# Nanobody variants against a thiamine-binding domain protein

The target is a protein containing a thiamine-binding protein domain. The nanobody's site on it is a mostly helical surface that mixes charged and hydrophobic side chains.

Target sequence: MINASVAIQVLPSVEGKDVIRVVDKVIQYLKSSGLNVYVGPFETTIEGEYDQLMEMVKRCQLICIEEGAPSVMSYVKISYRPEGGILTIDEKVTKHHQ

Starting nanobody: ELQLVESGGGLVQAGGSLTVSCAASGGIFEVYNMGWSRQAPGKERELVAAINSFGKTNYADTVKGRFTISRDNAKNTLYLQMNSLKPEDTAMYYCAKLDKGNILEYAYWGQGTQVTVSG

Co-folded model of the target and the binder:
């Protein structure tokens, strides 16, 4: 059940051009989940089940560390509605294009 | 630094079963895509099973239905359960950390564990 949505931007403490490589690893990880993923210019949005999304947020940061970043800062937006679910990414985008 | 140590290989009769294990250390195992490859004498290394960080599995056609890959992220351990073994399964089995795309070219792997199937 889709009861949560997460937008995440990782900011690994690596030198400029290496940021692209590390961020691409994070994006590929998110895409490998099979969930609906929307890659934006500042952040990547994912929708799914709350506990799975929270685990994925943790792993995004761990990937940055594994890729050589000594630290990572992340901006995370979380929408959570345990009963009845949340608006999907498609539903949110559709109302702005009418 | 990532280290992968395979174990559990041995001699087994055709039709038998064997489980091989891989202990990982020095990395962040839970975010890895992992796999088992094998190499028989005079043959190229072949990826036989893969499991991603979400637990999704893929198998080579030659082992599908007989082999089961699994992982225990709490113990940093990868497993391969091999059932209905055949002489053609005889090979050195390697634990591998896989990268997306050209998996075997960019894989990191251990020293291997020998599996020999007689009969």
């Amino acid at each position: 059940m889709i009861n949560a949505s997460v937008a995440i931007q990782v900011l690994p403490s690596v030198e400029g051009k290496d940021v692209i490589r590390v961020v691409d690893k994070v994006i590929q990880y998110l895409k490998s989940s099979g969930l609906n993923v929307y890659v934006g210019p500042f952040e990547t949005t994912i929708e799914g089940e709350y506990d799975q999304l929270m685990e994925m947020v943790k792993r995004c940061q761990l990937i940055c560390i594994e890729e050589g970043a000594p630290s990572v800062m992340s901006y995370v937006k979380i929408s959570y509605r345990p009963e009845g679910g949340i608006l999907t990414i498609d539903e949110k985008v559709t109302k702005h294009h009418q | 630094e990532l280290q992968l140590v395979e174990s559990g290989g041995g001699l087994v009769q055709a039709g038998g079963s064997l489980t091989v294990s891989c202990a990982a250390s020095g990395g962040i195992f839970e975010v890895y895509n992992m796999g088992w490859s094998r190499q028989a004498p005079g043959k190229e290394r072949e990826l036989v099973a893969a499991i991603n960080s979400f637990g999704k599995t893929n198998y080579a056609d030659t082992v599908k239905g007989r082999f089961t890959i699994s992982r225990d992220n709490a113990k940093n351990t990868l497993y391969l359960q091999m059932n209905s073994l055949k002489p053609e399964d005889t090979a050195m089995y390697y634990c591998a950390k896989l990268d997306k795309g050209n998996i075997l070219e960019y894989a990191y792997w251990g020293q291997g564990t020998q599996v020999t199937v007689s009969g």

At the start, the binder's CDR1 lies along the target helix carrying Lys58, Arg59, Leu62, Ile63 and Glu66. CDR2 sits by target Tyr29 and Met56, and CDR3 reaches target Lys25. Numbering is sequential along each chain, and mutations always refer to the binder. All structures and binding effects are predictions from modelled interfaces, not measurements. Each design is built on and compared with the incumbent, the best design so far.

Design 1. I28R+N52Q+D99Y alters all three loops. Binder Ile28 rests against target Leu62, Ile65 and Glu66, Asn52 grazes target Ser32, and Asp99 forms a salt bridge with target Lys25. In the prediction, the combination appears to compromise binding severely. No reliable pose emerges, so contacts cannot show which mutation is responsible, and the start remains the incumbent.

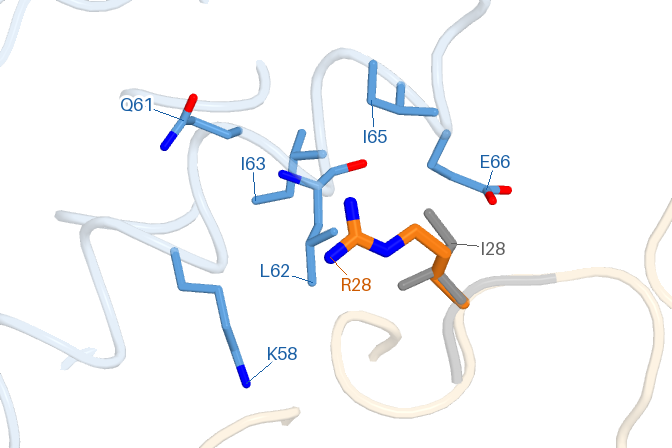
I28R is overlaid on the earlier pose near target Leu62, Ile65 and Glu66, with the old side chain gray, the new one orange and target residues blue. In every panel, a dashed line is a polar contact in that particular model; the text counts only contacts that most of the models share.

Design 2. E30D+F54Y+D99W shortens binder Glu30, which forms salt bridges with target Lys58 and Arg59. It also adds a hydroxyl to Phe54, nestled among target Tyr29, Ser32, Ser33 and Met56, and replaces the acid facing target Lys25. As a result, predicted affinity falls sharply. The binder cannot be placed with confidence, though disrupted charge pairing is a plausible cause.

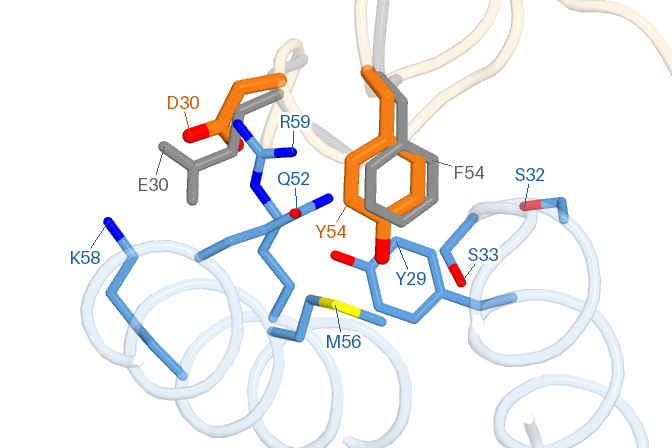
F54Y and E30D are overlaid on the earlier pose beside target Tyr29, Met56, Lys58 and Arg59.

Design 3. G27F+I28T+E30S changes three CDR1 residues: Gly27, which skims target Glu66, and Ile28 and Glu30, which both lean on target Leu62. It yields a binder expected to grip far less firmly than the incumbent. The pose is uncertain, but giving up hydrophobic surface and a negative charge together may be too costly.

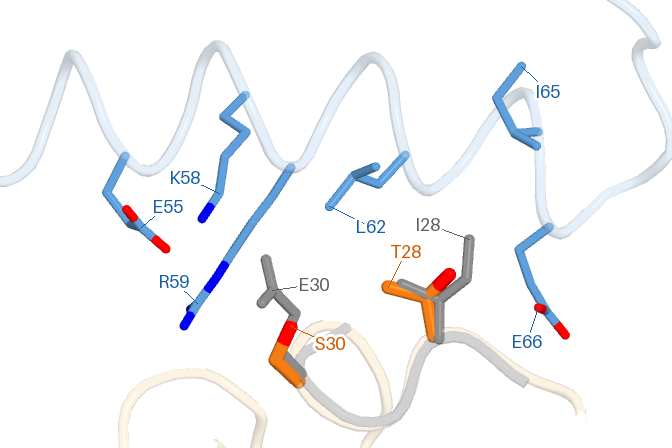
E30S and I28T are overlaid on the earlier pose near target Lys58, Arg59, Leu62 and Ile65.

Design 4. Y32S removes a binder ring that lies against target Glu66 and hydrogen-bonds to it. According to the structural model, binding increases, and this design becomes the incumbent. Binder Ser32 hardly reaches target Glu66, while neighbouring binder Val31 now settles against that glutamate. The smaller side chain may let CDR1 seat differently on the helix.

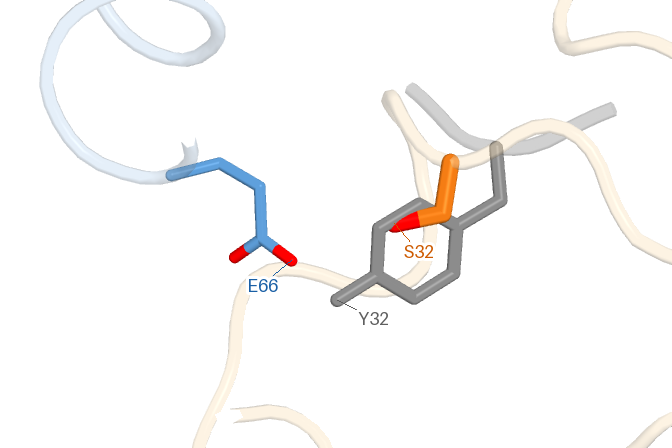
Y32S is shown beside target Glu66.

Design 5. E30Q+S32Y+F54E neutralizes the acid paired with target Lys58 and Arg59, restores tyrosine beside target Glu66, and swaps the ring on target Tyr29 and Met56 for a carboxylate. The set is predicted to be strongly affinity-reducing. There is no dependable pose to inspect, but lost salt bridges and a charge on a hydrophobic patch are both likely liabilities.

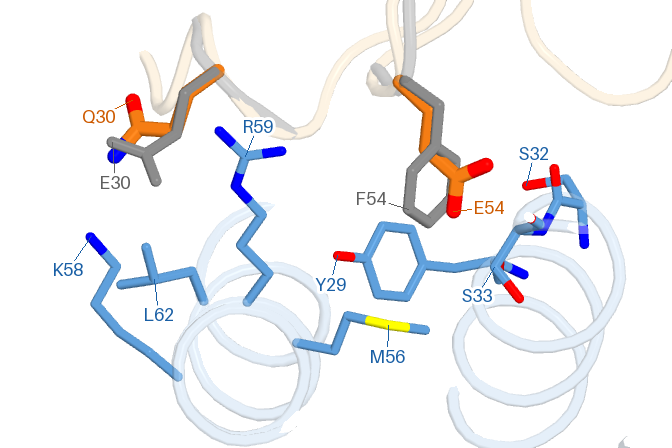
E30Q and F54E are overlaid on the earlier pose near target Tyr29, Met56, Lys58 and Arg59.

Design 6. E30D alone trims one methylene from binder Glu30, which pairs with target Lys58 and Arg59 and touches target Leu62. Relative to the incumbent, it makes a much poorer predicted binder. No convincing pose results. Since the charge is unchanged, reach or geometry probably matters here.

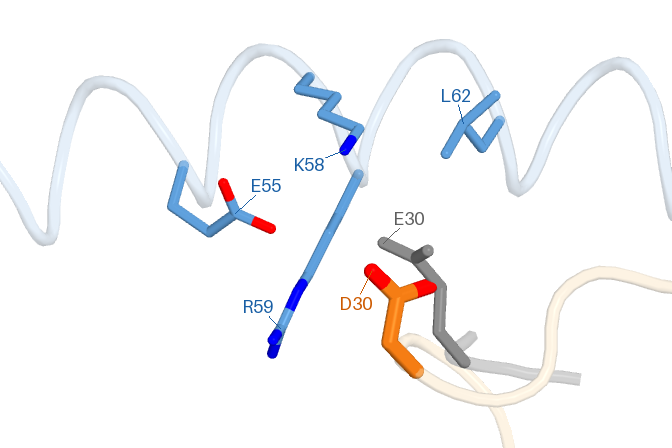
E30D is shown with target Glu55, Lys58, Arg59 and Leu62.

Design 7. S53V+K97N+D99Y replaces binder Ser53, which makes a backbone hydrogen bond with target Arg59, along with Lys97 and Asp99, the salt-bridge partners of target Glu66 and Lys25. Computed binding appears to suffer badly. The placement is unresolved, and removing both CDR3 charge pairs is one possible explanation.

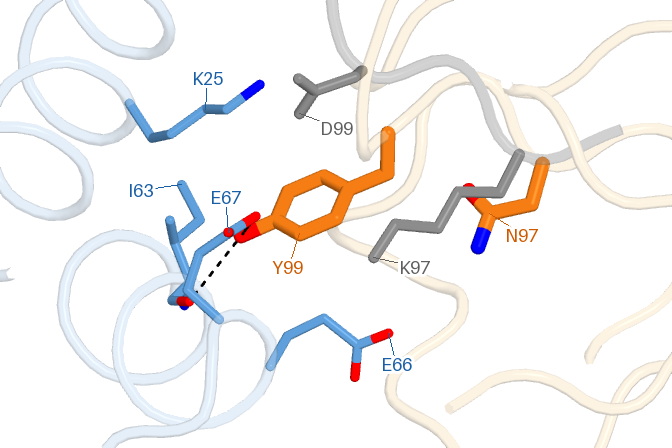
D99Y and K97N are shown with target Lys25, Glu66 and Glu67.

Design 8. I28R alone puts arginine where binder Ile28 contacts target Leu62, Ile65 and Glu66, with a backbone hydrogen bond to the last. As a result, modelled affinity drops steeply. The new contacts cannot be read reliably, but a long, charged side chain probably suits this largely nonpolar spot poorly.

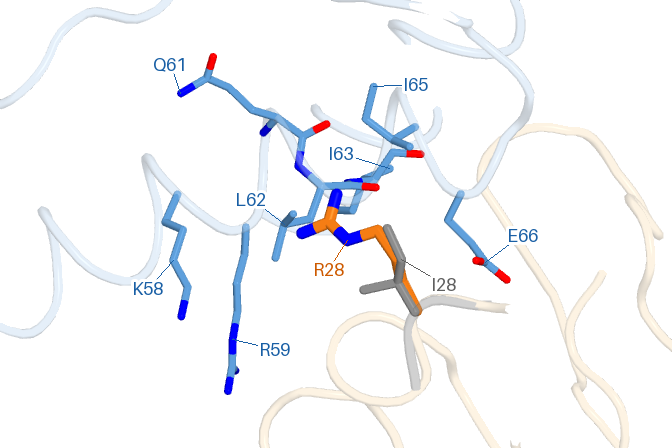
I28R is overlaid on the earlier pose among target Lys58, Arg59, Leu62, Ile65 and Glu66.

Design 9. I28K offers lysine to the same patch of target Leu62, Ile65 and Glu66. The resulting binder is predicted to hold on much less firmly than the incumbent. Again no clear pose forms. Any attraction to target Glu66 seems unable to replace isoleucine's compact hydrophobic shape.

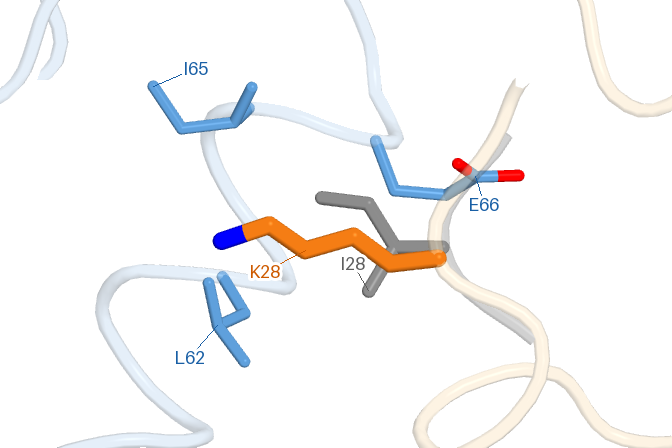
I28K is overlaid on the earlier pose against target Leu62, Ile65 and Glu66.

Design 10. G27K+S32N+F54Y enlarges two binder residues that only brush target Glu66 and adds a hydroxyl to the ring beside target Tyr29 and Met56. According to the model, binding decreases greatly. Without a trustworthy pose the cause stays open. Losing glycine's flexibility or burying the hydroxyl could each contribute.

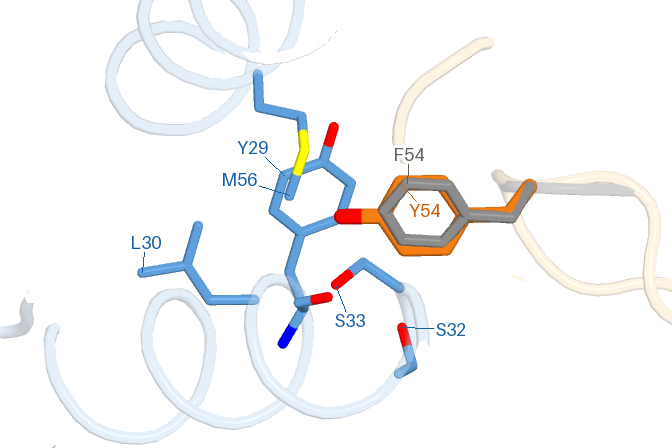
F54Y is overlaid on the earlier pose among target Tyr29, Ser32, Ser33 and Met56.

Design 11. S32T+N52R+D99P changes binder Ser32 and Asn52, in light contact with target Glu66 and target Ser32 respectively. It also replaces Asp99, tied to target Lys25 by a salt bridge and a backbone hydrogen bond. The prediction marks the trio as heavily affinity-reducing. No pose is credible. Proline removes the charge and may distort CDR3, while arginine may crowd CDR2.

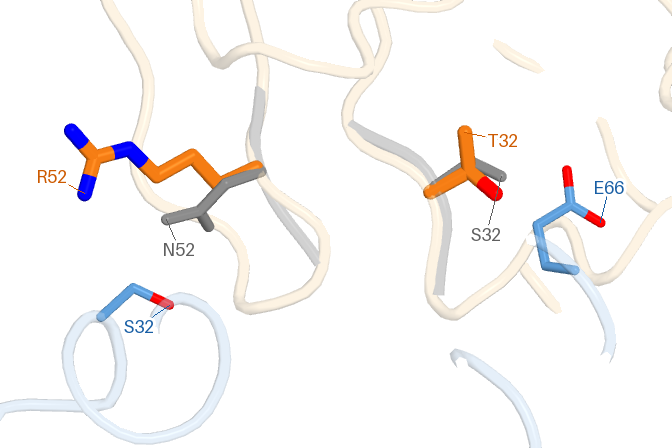
N52R and S32T are overlaid on the earlier pose near target Ser32 and Glu66.

Design 12. I28T+S32I+K97V alters three binder residues around target Glu66: Ile28 lies against it, Ser32 grazes it and Lys97 balances its charge. Relative to the incumbent, this is a far poorer binder in the model. Its position is uncertain, but weaker packing and a missing salt bridge could both play a part.

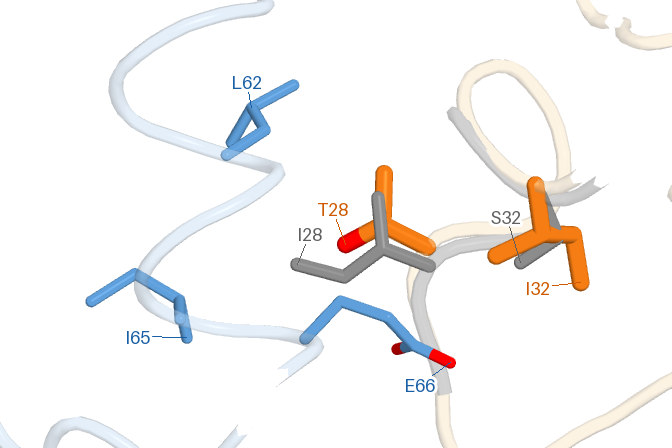
I28T and S32I are overlaid on the earlier pose beside target Leu62, Ile65 and Glu66.

Design 13. S53P places proline in CDR2, where serine makes a backbone hydrogen bond with target Arg59. The mutation appears to boost predicted binding and joins Y32S in the incumbent. Binder Pro53 keeps that bond and adds packing against target Tyr29, while binder Asn52 gains a hydrogen bond to the backbone of target Ser32. The ring probably supplies nonpolar surface and steadies the loop.

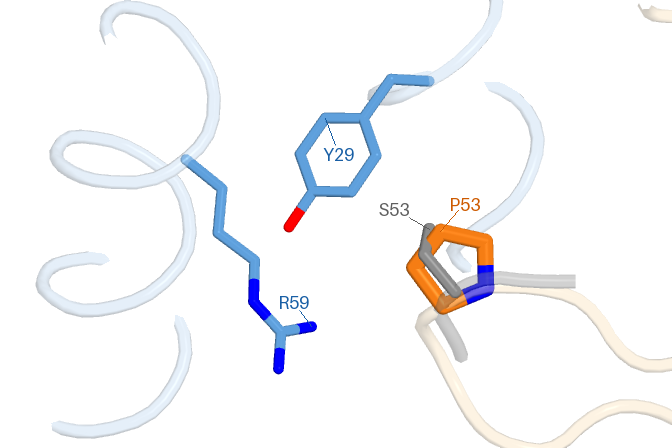
S53P is shown with target Tyr29 and Arg59.

Design 14. I28R, now alongside binder Pro53, again replaces the isoleucine on target Leu62, Ile65 and Glu66. Expected affinity decreases by a wide margin. The model finds no settled pose, suggesting that the CDR2 change cannot offset arginine here.

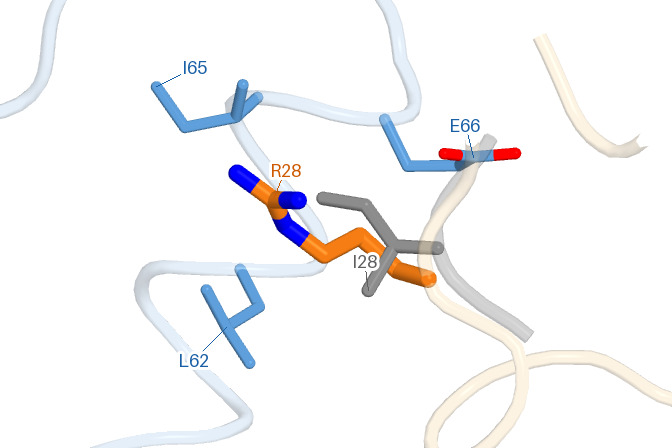
I28R is shown with target Leu62, Ile65 and Glu66.

Design 15. S32Y+F54L+D99Q replaces the serine skimming target Glu66, the aromatic ring on target Tyr29 and Met56, and the acid paired with target Lys25. It yields a binder with a much weaker computed grip than the incumbent's. The geometry is unclear. Leucine may fill the ring's space poorly, and glutamine cannot form a salt bridge, but neither is tested alone.

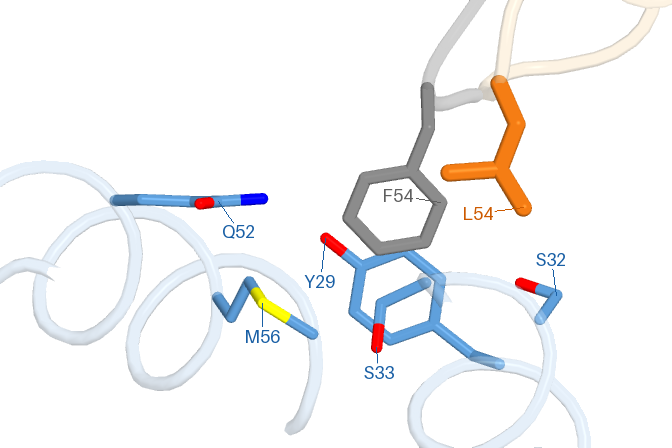
F54L is shown with target Tyr29, Ser32, Ser33 and Met56.

Design 16. V31I+S32Y+Y106G enlarges binder Val31, which sits among target Arg59, Leu62, Ile63 and Glu66, and returns tyrosine beside target Glu66. It also removes the side chain of binder Tyr106, which has no consistent target contact. According to the model, binding increases, and all three mutations enter the incumbent. Binder Ile31 keeps valine's partners, and Tyr32 regains its packing and hydrogen bond with target Glu66, while Ile28 loses its contacts with target Ile65 and Glu66. Fuller packing in mid-CDR1 may outweigh that loss, but no single mutation can be credited, especially as serine is favored over tyrosine in design 4.

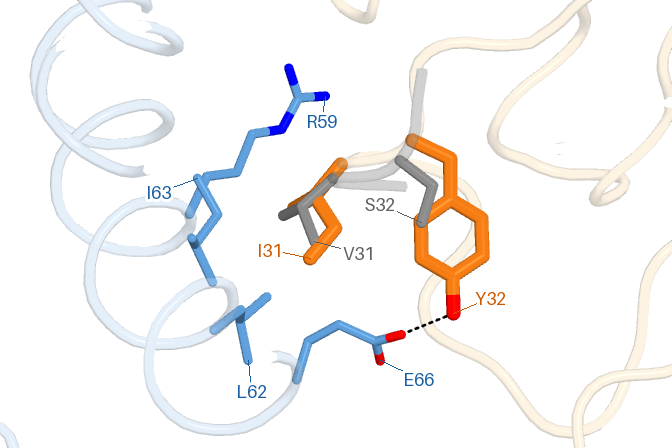
V31I and S32Y are shown with target Arg59, Leu62, Ile63 and Glu66.

Design 17. E30S removes the carboxylate that bridges target Lys58 and Arg59 while lying near the like-charged target Glu55. The mutation is computed to be strongly affinity-reducing. Binder Ser30 only grazes target Arg59, Ile31 loses target Leu62, and Lys97 loses its salt bridge to target Glu66. The glutamate seems to anchor the wider interface, outweighing any nearby repulsion.

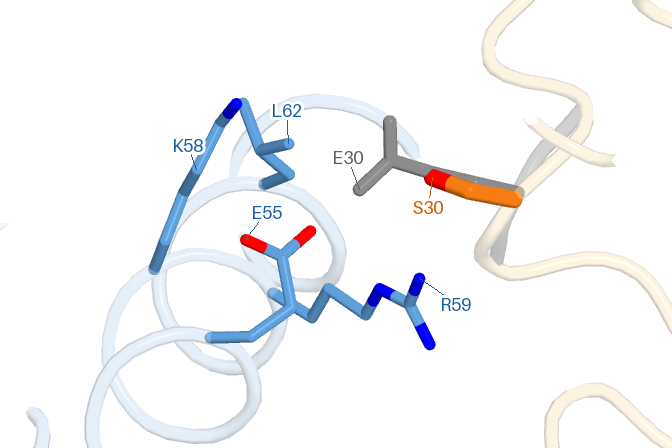
E30S is shown with target Glu55, Lys58, Arg59 and Leu62.

Design 18. I31M substitutes a longer, unbranched side chain for the isoleucine lodged among target Arg59, Leu62, Ile63 and Glu66. Relative to the incumbent, it makes a far poorer predicted binder. No firm pose is available, but since valine and isoleucine both fit, a compact, beta-branched shape probably matters.

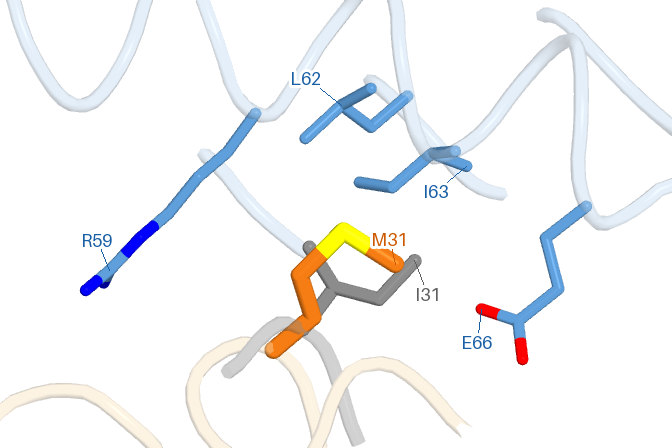
I31M is shown with target Arg59, Leu62, Ile63 and Glu66.

The best overall is design 16, which differs from the start by V31I+S53P+Y106G, with binder position 32 back at tyrosine. It is predicted to bind far better than the start, and its modelled interface is moderately confident.

Final nanobody: ELQLVESGGGLVQAGGSLTVSCAASGGIFEIYNMGWSRQAPGKERELVAAINPFGKTNYADTVKGRFTISRDNAKNTLYLQMNSLKPEDTAMYYCAKLDKGNILEGAYWGQGTQVTVSG

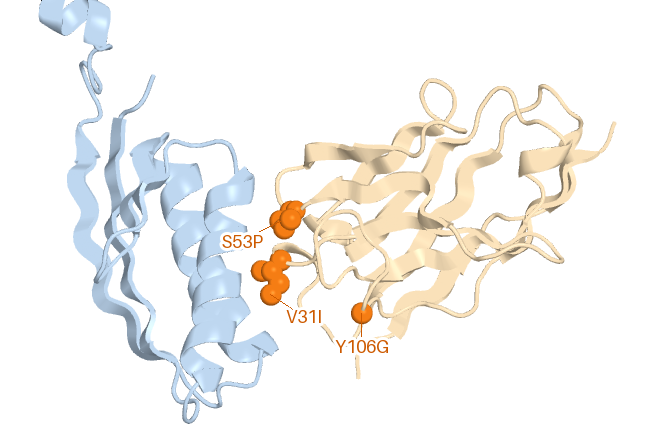
The final complex shows the target in pale blue and the binder in pale orange, with side chains that differ from the start as orange spheres.

The predictions favor a CDR1 that matches the target helix in both charge and shape. Binder position 30 wants glutamate to reach target Lys58 and Arg59, position 31 a beta-branched hydrophobe against target Leu62 and Ile63, and position 28 isoleucine beside target Leu62. Position 32, facing target Glu66, takes serine or tyrosine, apparently depending on context. In CDR2, proline at 53 is favored against target Tyr29.

The modelled interface also rests on binder Phe54 against target Tyr29 and Met56, Asn52 bonded to target Ser32, and Lys97 and Asp99 paired with target Glu66 and Lys25. These four are changed only in combinations, so the case for keeping each is less direct. The clearest things to avoid in the binder, by these predictions, are a positive charge at 28, a shorter side chain at 30 even if acidic, and methionine at 31.